Biochemist: The target is an oxygen-binding protein from Herbaspirillum, possibly a single domain: MLRGPQQAICDPPVVPQPAHRLLALCEESGLRRLVLHHMRRLRHSPLFARSHHCFDCVTSRTADFVVESCGGPLYYSRRHAHLQAGAGLPLLLDEAGRELWLVQLWHTFDDIGFPPALRADFWAWAEPLSLHLLVRHALIEPPRRYPYELVRSWFHSPATDMLPPIADLIRPSGRSEP

The starting design is a 75-residue minibinder: SEKTSAEYLKELKEAVAKLEKKWAKSKDEDDKELLEKAKGFVAAHEKLAANPATKGNPPGLMKMRIVISIIKHEL

Predicted complex (target, then binder):
Amino acid sequence: MLRGPQQAICDPPVVPQPAHRLLALCEESGLRRLVLHHMRRLRHSPLFARSHHCFDCVTSRTADFVVESCGGPLYYSRRHAHLQAGAGLPLLLDEAGRELWLVQLWHTFDDIGFPPALRADFWAWAEPLSLHLLVRHALIEPPRRYPYELVRSWFHSPATDMLPPIADLIRPSGRSEP
Amino acid sequence: SEKTSAEYLKELKEAVAKLEKKWAKSKDEDDKELLEKAKGFVAAHEKLAANPATKGNPPGLMKMRIVISIIKHEL
């Protein structure tokens, strides 16, 4: 009788420490600004519109997490000690949601003029972190990886200009929201 | 194994067809706008799929996965 091995629930890859120069050169305010604009790009996406959490609360919590992760004050640990370690972010994504999260991060670098010399450093932490934002059953083996130079080559390629921008499908609510 | 460009394009077309049926019933202007933009994505990917130089292009496959998921969330 042939019997295949049972698939175990796999943990996402270990997230590396963020480069120390991120906090040193961006300061808290620069990192918080990056998070704010990234989350703003995600707020109107259908993949994120179904969040049950207060958007401002999620954004603040995410910024606390990023600042602390980069070596800043323990804002996240002190304010959210009841949350599990790891992402602690209430963004339960499928793989397409993770891919959109990464693409919108890339565009946010340009939106705010994030220092070009630091973009690869931030990405080297954020890309593996994004695998921790997946719902448990969405993680595939092996996971798709989007290293900085691959994504950079995409946005400098003429072939990518032939595709409609994904932003065209993000609905910034055609009507005002209170 | 990874789905092919043709397999993703088929999924995209199926999702667009379901969205079109939804809009025909709802008459929601947001659904109409999404439908028109999604049809644009189908046309663009048909051109890329026909070009051997872009076959299996990872950025194109990623965009199709994102667009399929967006449409499915609106169904």

How does it sit?

Structural biologist: Binder helix 3 runs across target L47, E99, L100, W154 and I166, while helix 2 covers the target stretch from M162 to R171. These structures and all effects on binding are computational predictions, not measurements. The best design so far is our reference.

Biochemist: How does K37->R look for binding?

Structural biologist: Very promising: predicted binding improves greatly, and this variant becomes the reference. In helix 2, arginine keeps lysine's contact and backbone hydrogen bond with target D168 but leaves L169. Its guanidinium may suit backbone carbonyls better, though the contacts hardly explain so large a gain.

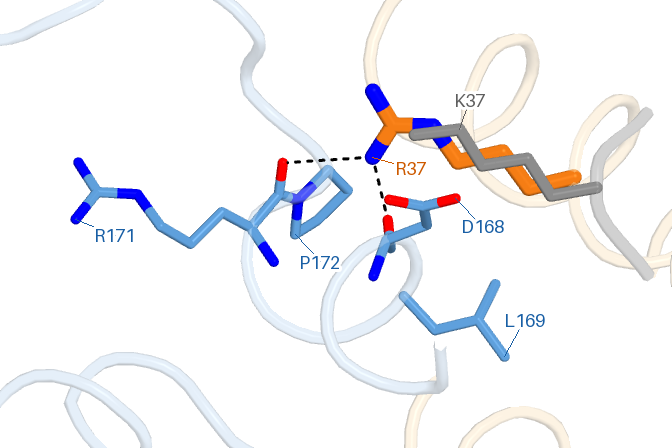
K37->R near target D168 and L169, with the old side chain gray, the new one orange and target residues blue. These views use one predicted model apiece and draw its polar contacts as dashes; the text goes by what most predictions agree on, which may be fewer bonds.

Biochemist: What is the expected affinity change for H73->Y?

Structural biologist: A large decrease. The histidine, late in helix 3, rests against target P46 and L47. Tyrosine may be too bulky there, but the variant cannot be placed reliably.

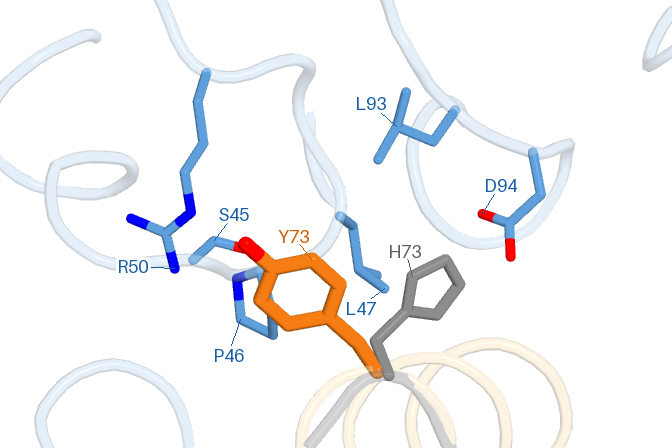
H73->Y laid onto the earlier design's pose, near target P46 and L47.

Biochemist: Characterise the outcome of N57->H with G60->L.

Structural biologist: Improved predicted binding, so both swaps join the reference. Loop residue N57 only grazed target A159; histidine lies against it and hydrogen-bonds to T160. In helix 3, leucine supplies a hydrophobic side chain against target L163, which glycine scarcely reached. Either swap could be responsible.

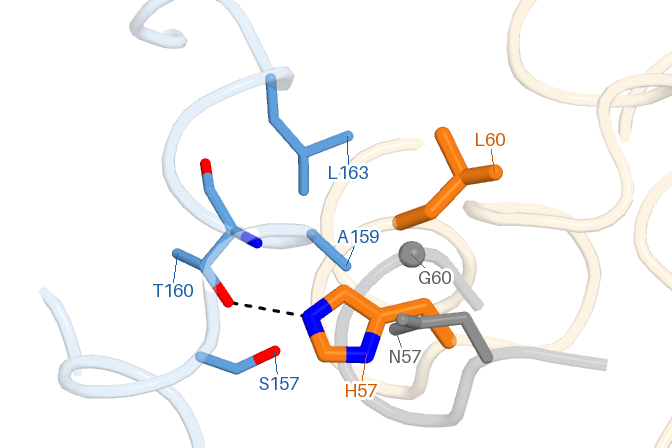
N57->H and G60->L with target A159, T160 and L163.

Biochemist: Does R65->T leave binding intact?

Structural biologist: No, predicted binding is severely impaired, and the pose becomes uncertain. From helix 3, arginine forms a salt bridge with target E99 and lies against R144 despite their like charges. Short, neutral threonine presumably cannot replace that bridge.

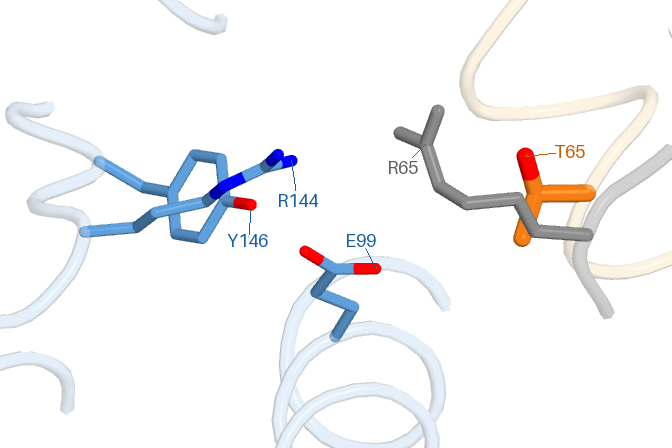
R65->T with target E99, R144 and Y146.

Biochemist: Is the variant with L34->E and R37->E a tighter or looser binder than the reference?

Structural biologist: Looser, by prediction. In helix 2, L34 brushed target L169, while R37 touched it and hydrogen-bonded to the backbone of D168 and R171. Neither glutamate holds a contact. Glutamate cannot donate those bonds, and nearby D168 may repel it.

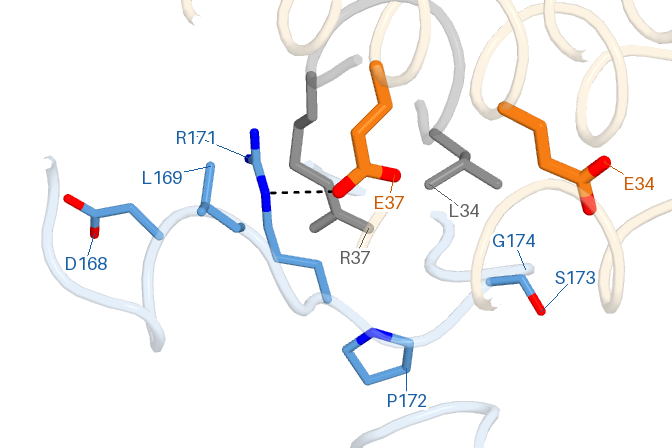
L34->E and R37->E near target D168, L169 and R171.

Biochemist: Which way does binding move with M64->Q plus H73->Y?

Structural biologist: Sharply downward in the prediction. Position 64, in helix 3, stays off the target either way. Tyrosine trades histidine's contacts with target L47 and L93 for P46 and R50. Since H73->Y already fared badly alone, it is the likelier cause.

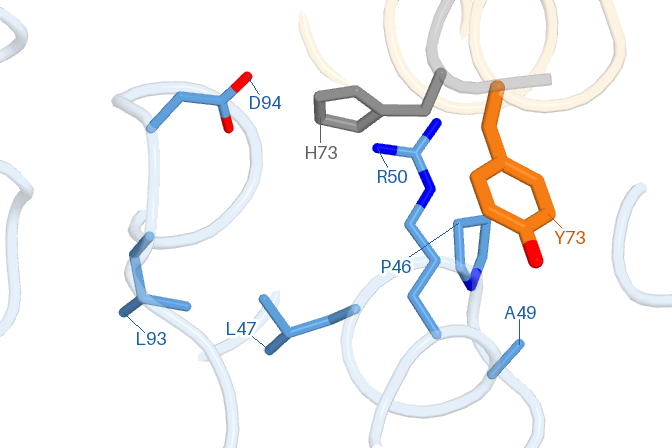
H73->Y with target P46, L47, R50 and L93.

Biochemist: How does E2->L look?

Structural biologist: Poor; predicted binding deteriorates. Near the binder's N-terminus, glutamate forms a salt bridge with target R144, and leucine finds no lasting partner. That charge pair appears useful even on a loop.

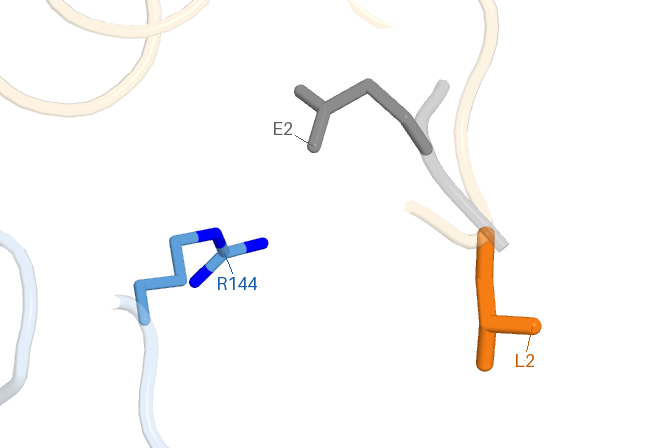
E2->L near target R144.

Biochemist: What affinity change is expected from A38->Q with P58->F?

Structural biologist: A large decrease. In helix 2, glutamine gains a hydrogen bond to the backbone of target L169, which alanine only skimmed. But where proline sat against target W154 at the start of helix 3, phenylalanine merely grazes it and L150. Binder L60 also loses target L163. The pair leaves the cause unresolved.

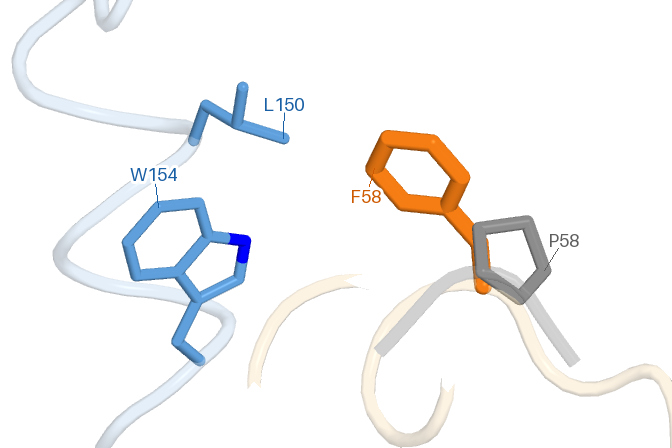
P58->F near target L150 and W154, with the old binder laid onto the new pose.

Biochemist: Characterise P58->F alone.

Structural biologist: Heavily impaired predicted binding, with no dependable pose, so this swap could account for the previous loss. Proline's compact ring probably both fits target W154 and helps start the helix.

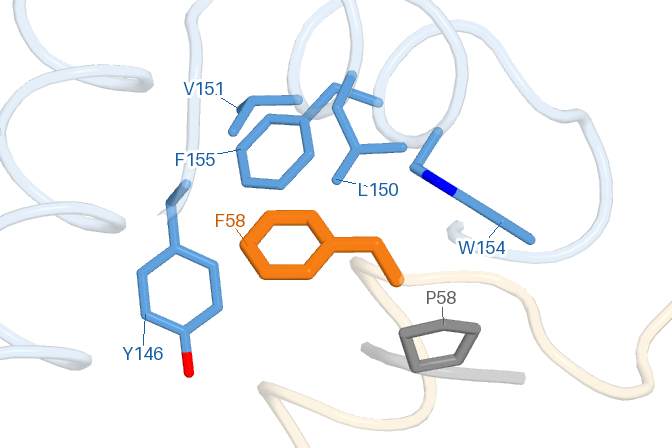
P58->F with target L150, V151 and W154.

Biochemist: Does M62->L preserve binding?

Structural biologist: No, the prediction is far weaker. In helix 3, methionine touches target E99, V103 and W154. Leucine keeps E99 and W154 but exchanges V103 for Y146. A flexible, unbranched chain may fit better, though that modest rearrangement leaves the size of the loss unexplained.

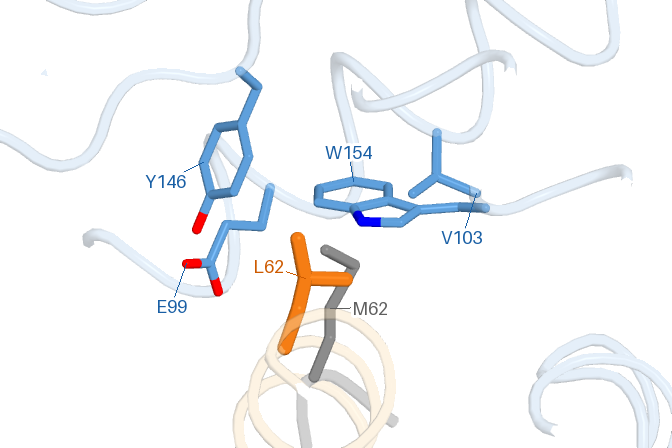
M62->L among target E99, V103, Y146 and W154.

Biochemist: Tighter or looser with H57->V and I66->L?

Structural biologist: Much looser, as modelled. Valine gives up the loop's contact with target A159 and its hydrogen bonds to T160. In helix 3, leucine retains isoleucine's contacts with target A96, E99 and L100 but misses I166. Lost polar bonds, altered shape or both could matter.

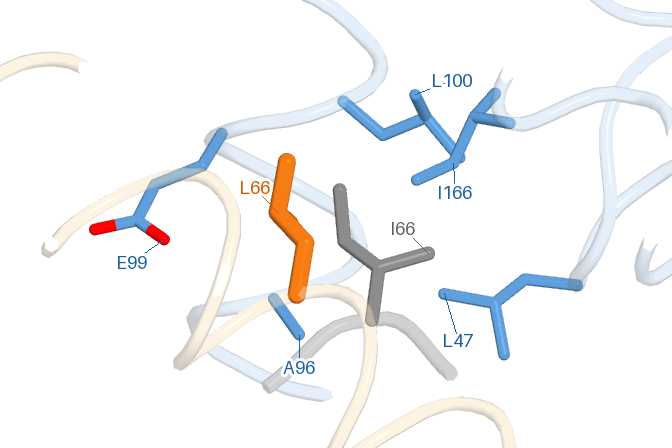
I66->L among target A96, E99, L100 and I166.

Biochemist: In which direction do L60->F and I70->M move binding?

Structural biologist: Neither; predicted binding is about level, so the reference stays. Phenylalanine takes over leucine's contact with target L163. Further along helix 3, methionine keeps target P46 and L47 and adds L169. Both sites seem to accept another hydrophobic shape, unless opposing effects cancel.

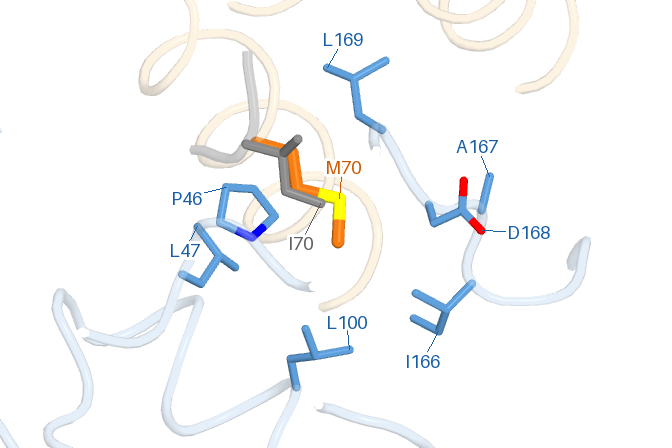
I70->M with target P46, L47 and L169.

Biochemist: How does K25->D with K63->Q look?

Structural biologist: Promising: predicted binding improves, and both swaps enter the reference. Position 25, in helix 1, is clear of the target before and after. In helix 3, glutamine keeps lysine's contact with target L163 and its hydrogen bond to the P164 backbone, while shifting from I166 onto P164. Binder F41 gains target P164, I166 and D168. A neutral donor may suit these hydrophobic surroundings, but neither swap is isolated.

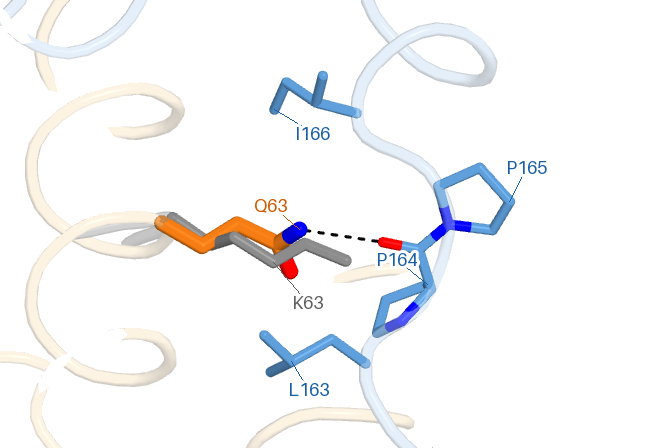
K63->Q with target L163, P164 and I166.

Biochemist: What is the expected change for I66->P with S69->R?

Structural biologist: A decrease, and the pose shifts. Proline retains target E99 and L100 but loses A96 and I166, and may distort helix 3. Arginine stays against target L47, reaches A96 and replaces serine's hydrogen bond to D94 with a salt bridge. Whatever that bridge offers, it does not rescue the pair.

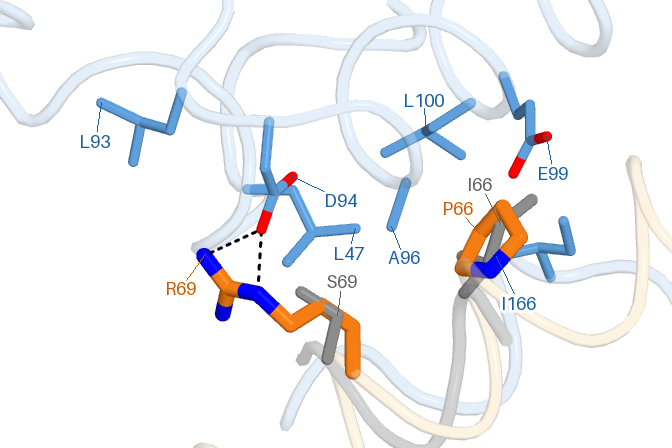
I66->P and S69->R near target L47, D94, A96 and L100.

Biochemist: Characterise R37->Y with V67->Q.

Structural biologist: Impaired predicted binding. Tyrosine touches target P172, abandoning arginine's contacts with L169 and R171, including the backbone hydrogen bond. In helix 3, polar glutamine only skims target L169, which valine met well. Both swaps withdraw from that leucine, a plausible shared cause.

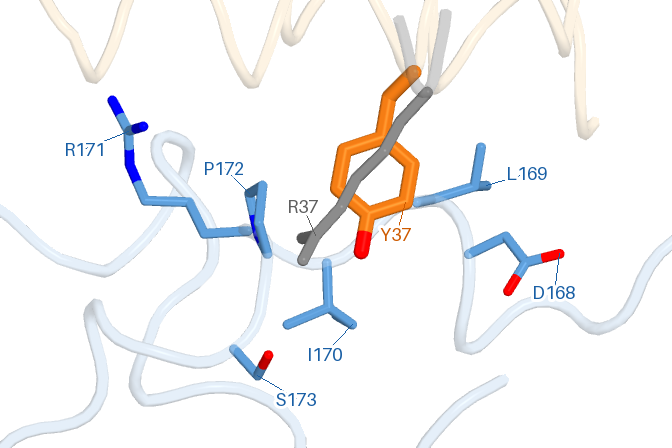
R37->Y near target L169, R171 and P172.

Biochemist: Do E2->L and M62->L together leave binding intact?

Structural biologist: No, predicted binding falls, so the reference stands. The salt bridge to target R144 disappears again. Leucine at 62 touches the same target residues as methionine does here, E99, Y146 and W154, so contacts reveal no penalty there. Each swap was unfavorable alone on the previous reference.

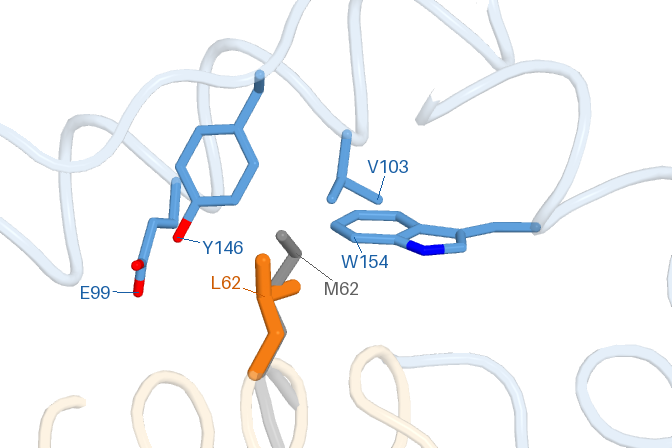
M62->L with target E99, Y146 and W154.

Biochemist: Which design is best overall?

Structural biologist: The one carrying K25->D, K37->R, N57->H, G60->L and K63->Q, with a confidently modelled interface and far better predicted binding than the start: SEKTSAEYLKELKEAVAKLEKKWADSKDEDDKELLERAKGFVAAHEKLAANPATKGHPPLLMQMRIVISIIKHEL

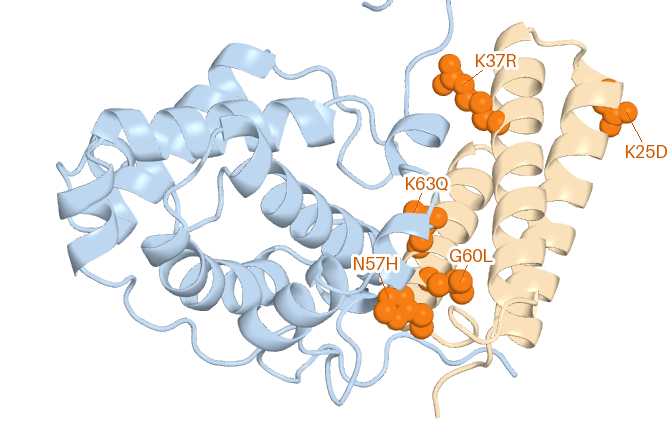
The final complex, target pale blue and binder pale orange, with side chains that differ from the start as orange spheres.

Biochemist: What does this target want from a binder?

Structural biologist: The predictions favor a closely fitted helix 3: compact P58 and flexible M62 against target W154, R65 paired with target E99, and H73 beside target L47. They also favor acidic E2 opposite target R144, and R37 donating hydrogen bonds to the backbone around target D168 and R171.

Paired swaps give softer support for hydrophobic side chains at binder positions 60, 66, 67 and 70, histidine at 57 bonding to target T160, and glutamine at 63 bonding to the target P164 backbone.

The predictions argue against phenylalanine at 58, leucine at 2 or 62, threonine at 65 and tyrosine at 73, and more tentatively against glutamates at 34 and 37 or proline at 66.